Researcher: The target is UPF0235 protein Mal48_04960, from Planctomycetota.

Target sequence: MTLNIQTHENDALLLPIQALPGSRRNGIIGEHDGHLKVAVTQVPEKGKANKAIIKLLSKELQLSKSQLMIVSGETNSRKKLRITGISSEQLLERLKKFLNR

Starting nanobody: EVQLVESGGGLVQPGGSLRLSCAASGFTFEFYYMSWVRQAPGKGLEWVAVINVDSDYIDYVDSVKGRFTISRDNAKKSLYLQMNSLRAEDTAVYYCARNQGGDDDDYRHNFDVRGQGTLVTVSS

Predicted starting complex, target first:
Amino acid sequence: MTLNIQTHENDALLLPIQALPGSRRNGIIGEHDGHLKVAVTQVPEKGKANKAIIKLLSKELQLSKSQLMIVSGETNSRKKLRITGISSEQLLERLKKFLNR
Amino acid sequence: EVQLVESGGGLVQPGGSLRLSCAASGFTFEFYYMSWVRQAPGKGLEWVAVINVDSDYIDYVDSVKGRFTISRDNAKKSLYLQMNSLRAEDTAVYYCARNQGGDDDDYRHNFDVRGQGTLVTVSS
Repeated sequence: MTLNIQTHENDALLLPIQALPGSRRNGIIGEHDGHLKVAVTQVPEKGKANKAIIKLLSKELQLSKSQLMIVSGETNSRKKLRITGISSEQLLERLKKFLNR
Repeated sequence: EVQLVESGGGLVQPGGSLRLSCAASGFTFEFYYMSWVRQAPGKGLEWVAVINVDSDYIDYVDSVKGRFTISRDNAKKSLYLQMNSLRAEDTAVYYCARNQGGDDDDYRHNFDVRGQGTLVTVSS
């Protein structure tokens, strides 16, 4: 299983996400087709799910909200998240426990 | 060093058109939302348009909808604003701006860097 993380120099990372809004609970639930699967309880309305995704990932990856931004797919289940201040190796290490399934 | 350099401004008659360009350097352009903002004489900054990294989210202030088109070319690290049907009230210095992330409100107006601007004057 591999995430399709994009890097360019040492500026930032793009992490592809598959969002599952309206789920029973919040959580990083694995990988599918190169995308990190992220479940949130919030409905897919007007940025509610996107805000919940940022909050969840900030907590689970031990990153500040300022390091995370949805930069593509704002109204789609498939999104791209820009992440700053962490290397791709560090990001994968923090995600490892969610991806070994 | 992050740099944004606007060009393409000038004097144009009402009803005319201009195309603004912005050349970006010093950061990974294709990872950031970009915006155009403007400042009319004696006024504060007004957000004009925003575009996401894949050009699949675009929005405009109501006063320019149908007349202005924002676009980007990630390979050329460039942002554009096509301005048609220009009006006297469009007279302003136009700035290219990079959006900063991390806030869960109104990310279209959360920008950290802008260029020196290019002046657009719409006058008969």

Modeller: Every structure and binding outcome here is predicted, and none is measured.

Researcher: Does Phe31→Arg, in the nanobody's CDR1 (numbered sequentially), raise, lower or preserve binding?

Modeller: It lowers predicted binding sharply. Phe31 rests against the target's His8, Ala12, Leu13 and Leu14, and its backbone hydrogen-bonds to target Arg82. Arginine yields no reliable pose, plausibly because its charge suits this largely nonpolar patch poorly.

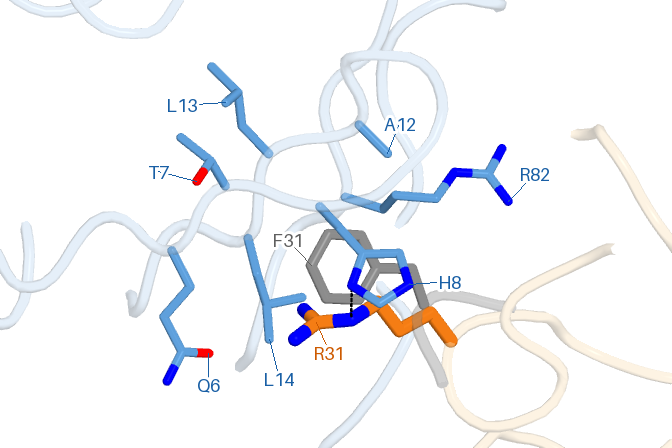
Phe31→Arg near target His8, Leu13 and Leu14, with the old side chain gray, the new one orange and target residues blue. Each close-up shows one of several predicted models, with close polar atoms joined by dashes; some don't hold up in repeat predictions, and the text doesn't count them.

Researcher: Is Asn52→Tyr, in CDR2, favourable or unfavourable?

Modeller: Strongly unfavourable, as modelled. Asn52 touches and hydrogen-bonds to target Glu74. With tyrosine the complex becomes uncertain; a rigid ring may be unable to reproduce that polar contact.

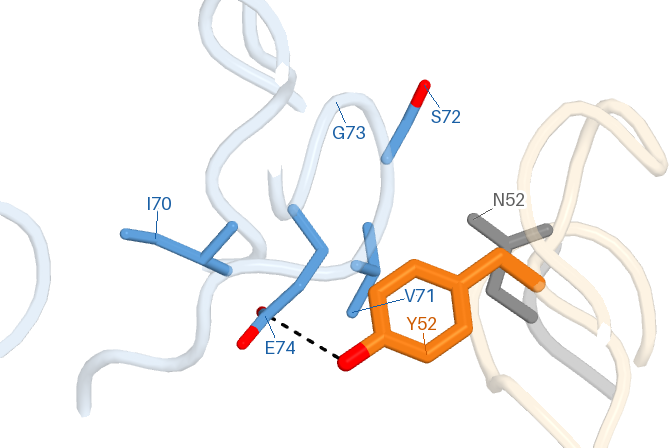
Asn52→Tyr near target Ser72, Gly73 and Glu74.

Researcher: Which binds more strongly, CDR2's Asp54→Pro variant or the template, our best design so far?

Modeller: The template, by a wide predicted margin. Asp54 hydrogen-bonds to target Ser72 and forms a salt bridge with target Lys80. Proline's side chain can do neither and may distort the loop; no dependable pose emerges.

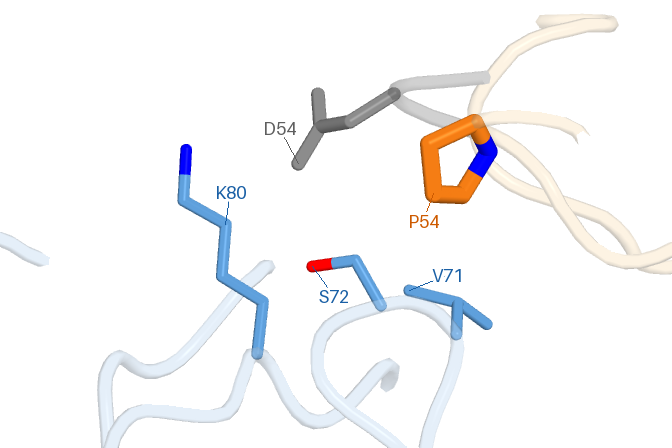
Asp54→Pro near target Ser72 and Lys80.

Researcher: Does Val53→Ile, also in CDR2, tighten the grip?

Modeller: Yes, by prediction, and it enters the template. Both residues touch the target's Val71 and Ser72 and form a backbone-to-backbone hydrogen bond with that valine. Isoleucine also reaches target Leu14, so its extra carbon probably fills hydrophobic space between the strands.

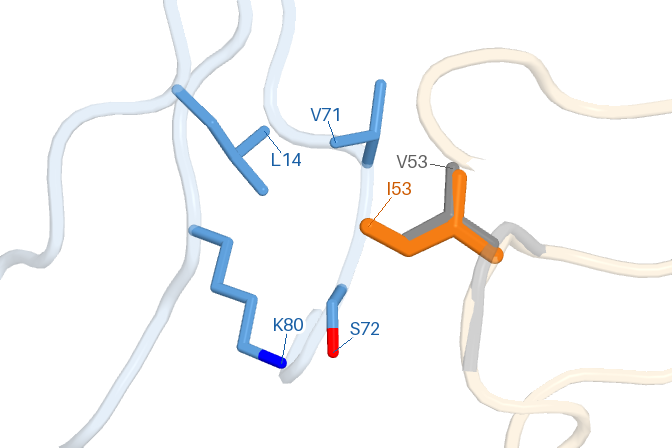
Val53→Ile near target Leu14, Val71 and Ser72.

Researcher: Would Phe31→Asp with CDR3's Asp103→Gln be a gain or a loss?

Modeller: A large predicted loss. In the template, Phe31 covers the patch around target Leu14 and Asp103 touches target Lys65; the variant cannot be placed confidently. Losing the ring is a plausible cause, but the two mutations are not separated.

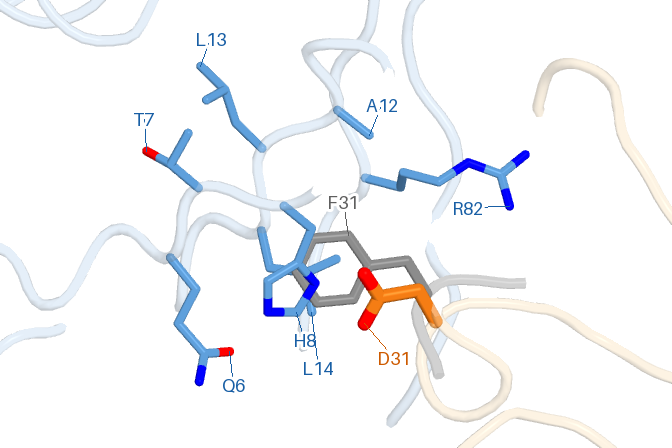
Phe31→Asp near target His8, Leu13 and Leu14.

Researcher: Do Thr28→Asp and Phe31→Trp, together in CDR1, raise, lower or preserve binding?

Modeller: They lower computed binding greatly. Thr28 and Phe31 both lean on target His8, and replacing them leaves no trustworthy pose. Tryptophan may be too bulky, or aspartate's charge unwelcome; neither can be blamed alone.

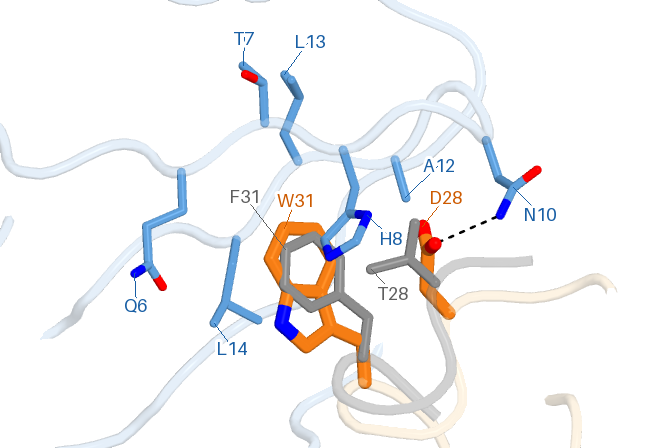
Thr28→Asp and Phe31→Trp near target His8, Asn10 and Leu14.

Researcher: Is Gly102→Arg with Asp103→Gln, both in CDR3, favourable or unfavourable?

Modeller: Favourable in the prediction, so both carry forward. Gly102 only grazes the target, whereas arginine settles against its Ser66. Residue 103 leaves target Lys65 for target Ile54 and Met69. Neutral glutamine may suit those nonpolar neighbours better, though the gain belongs to the pair.

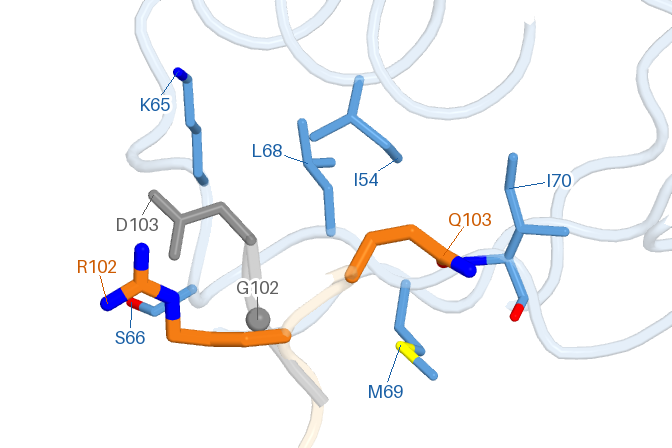
Gly102→Arg and Asp103→Gln near target Ile54, Ser66 and Met69.

Researcher: How does Asn52→Arg rank against the template?

Modeller: The template is predicted to bind far more strongly. Arginine might seem a natural partner for target Glu74, yet it gives no convincing complex. It may be too long for the space where asparagine makes its hydrogen bond.

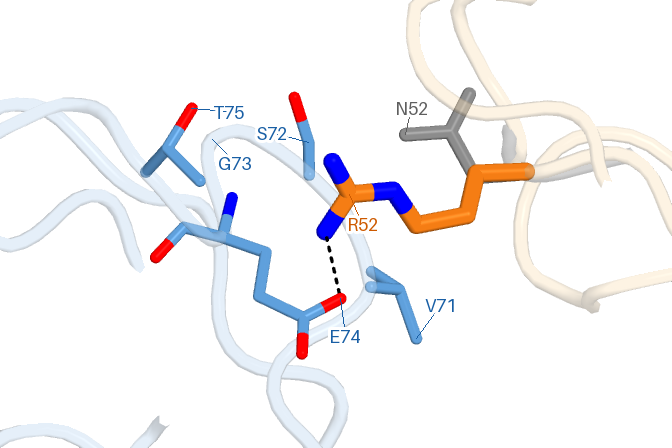
Asn52→Arg near target Gly73, Glu74 and Thr75.

Researcher: Does a variant with Ile53→Val and Gln103→Asp hold on more tightly?

Modeller: Seemingly not; its modelled grip loosens greatly. Valine loses target Leu14, and aspartate gives up target Ile54 and Met69 without finding a steady partner. New contacts, including a salt bridge from binder Asp104 to target Lys51, apparently cannot compensate. Both reversions may contribute.

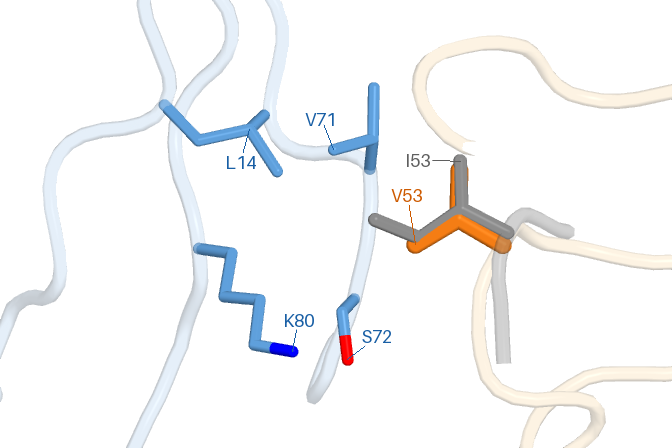
Ile53→Val near target Leu14 and Val71.

Researcher: Would Ile53→Thr be a gain or a loss?

Modeller: A heavy loss, as computed. Threonine hydrogen-bonds to the backbone of target Val71 but gives up packing against target Leu14 and Ser72. Binder Phe31 also loses its packing with target Leu13 and Arg82. The site seems to need a larger nonpolar side chain.

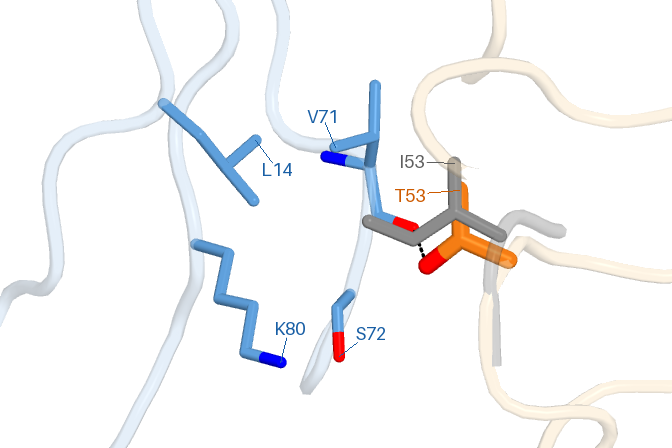
Ile53→Thr near target Leu14, Val71 and Ser72.

Researcher: Does Gln100→Tyr, in CDR3, raise, lower or preserve binding?

Modeller: It roughly preserves predicted binding, and the template stays. Glutamine merely brushes target Arg82, and tyrosine finds no lasting contact. Binder Asp54 and Asp104 gain packing against target Ser72 and Lys51 respectively, with no evident benefit.

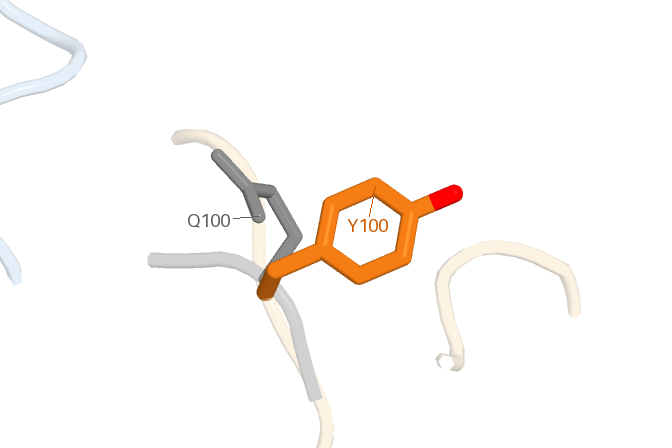
Gln100→Tyr, with no target residue close enough to draw.

Researcher: Is Tyr33→Ile, in CDR1, favourable or unfavourable?

Modeller: Favourable, as modelled, and it joins the template. Isoleucine keeps target Val71 but gives up tyrosine's contact with target Met69 and hydrogen bond to target Glu74. Binder Phe31 loses packing with target Arg82, while binder Asp54, Asp56 and Tyr57 gain contacts with target Ser72, Gly73 and Glu74 respectively. A smaller side chain may let CDR2 settle closer.

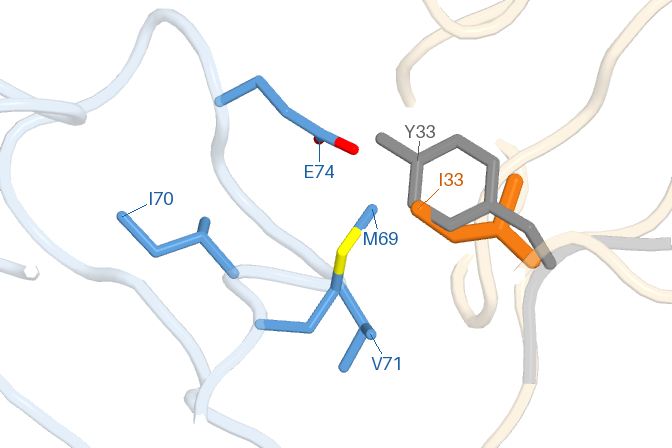
Tyr33→Ile near target Met69, Val71 and Glu74.

Researcher: Which binds more strongly, Ile53→Leu or the template?

Modeller: The template, by far, in the prediction. Leucine retains the backbone bond to target Val71 but misses target Leu14, suggesting that where the side chain branches matters. Binder Thr28 and Asp56 also lose hydrogen bonds to target His8 and Gly73 respectively, although binder Glu30 gains one to that histidine.

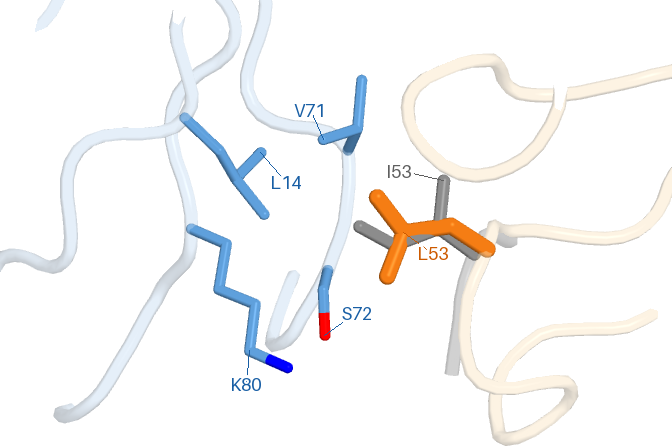
Ile53→Leu near target Leu14 and Val71.

Researcher: Does the Asn52→Gln variant hold on more tightly?

Modeller: Seemingly yes; predicted binding improves, and it becomes the template. Glutamine keeps the hydrogen bond to target Glu74, adds bonds to the backbone of target Gly73 and Glu74, and lies against target Val71 and Ser72. One more methylene probably gives the amide the necessary reach.

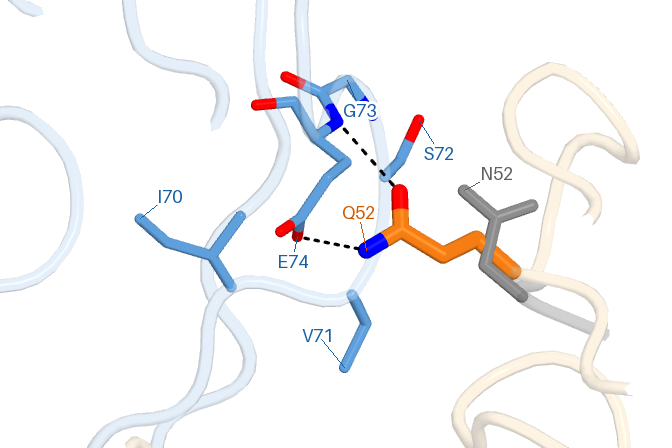
Asn52→Gln near target Val71, Gly73 and Glu74.

Researcher: Would Gln52→Phe be a gain or a loss?

Modeller: A predicted loss. Phenylalanine still touches target Val71 and Glu74 but cannot make glutamine's hydrogen bonds, and binder Asp56 loses its bond to target Ser72. Packing alone appears a poor substitute.

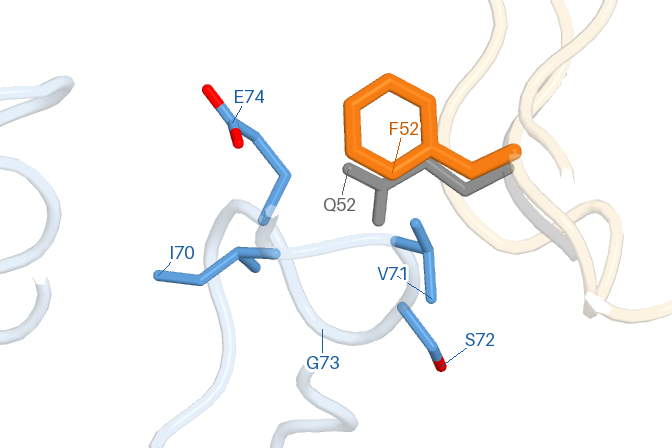
Gln52→Phe near target Val71, Gly73 and Glu74.

Researcher: Does Ile53→Gln raise, lower or preserve binding?

Modeller: It lowers expected binding steeply. No reliable pose remains, perhaps because a polar amide is costly to bury where isoleucine meets target Leu14 and Val71.

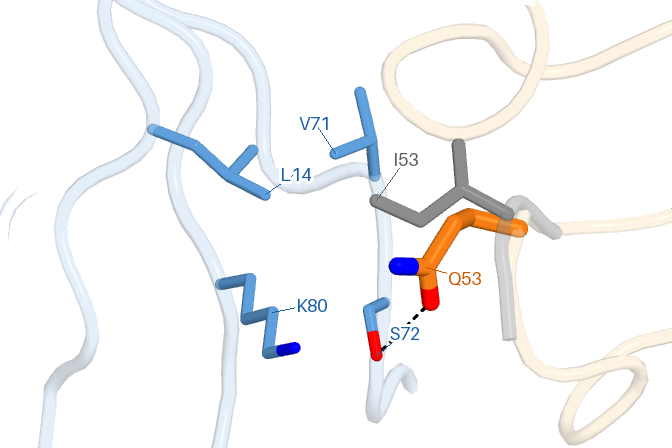
Ile53→Gln near target Leu14 and Val71.

Researcher: Which design is best overall?

Modeller: The one carrying Tyr33→Ile, Asn52→Gln, Val53→Ile, Gly102→Arg and Asp103→Gln. It is predicted to bind far better than the start, with a confidently modelled interface.

Its sequence: EVQLVESGGGLVQPGGSLRLSCAASGFTFEFYIMSWVRQAPGKGLEWVAVIQIDSDYIDYVDSVKGRFTISRDNAKKSLYLQMNSLRAEDTAVYYCARNQGRQDDDYRHNFDVRGQGTLVTVSS

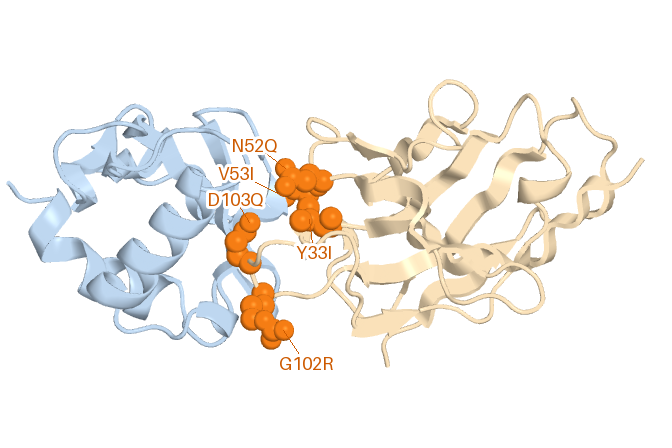
The final complex, with the target pale blue, the binder pale orange and side chains that differ from the start as orange spheres.

Researcher: What does this target want from a binder?

Modeller: The predictions favour closely fitted hydrophobic side chains on its strands: binder Phe31 over target His8, Leu13 and Leu14, and binder Ile53 bridging target Leu14 and Val71. At binder position 33, isoleucine is preferred to tyrosine.

Around target Ser72 to Glu74 they favour hydrogen-bonding partners, notably binder Gln52 and Asp54, the latter also pairing with target Lys80. In CDR3 they favour Arg102 with Gln103, though only the glutamine has steady contacts in the final complex, against target Ile54, Met69 and Ile70. Binder Asp105 pairs with target Lys51 and binder Tyr107 meets target Met69, but neither is varied.

They argue against charge at binder position 31, aromatic rings or arginine at 52, and proline at 54. Position 53 looks especially selective: polar residues fare badly, and even valine and leucine fall short of isoleucine.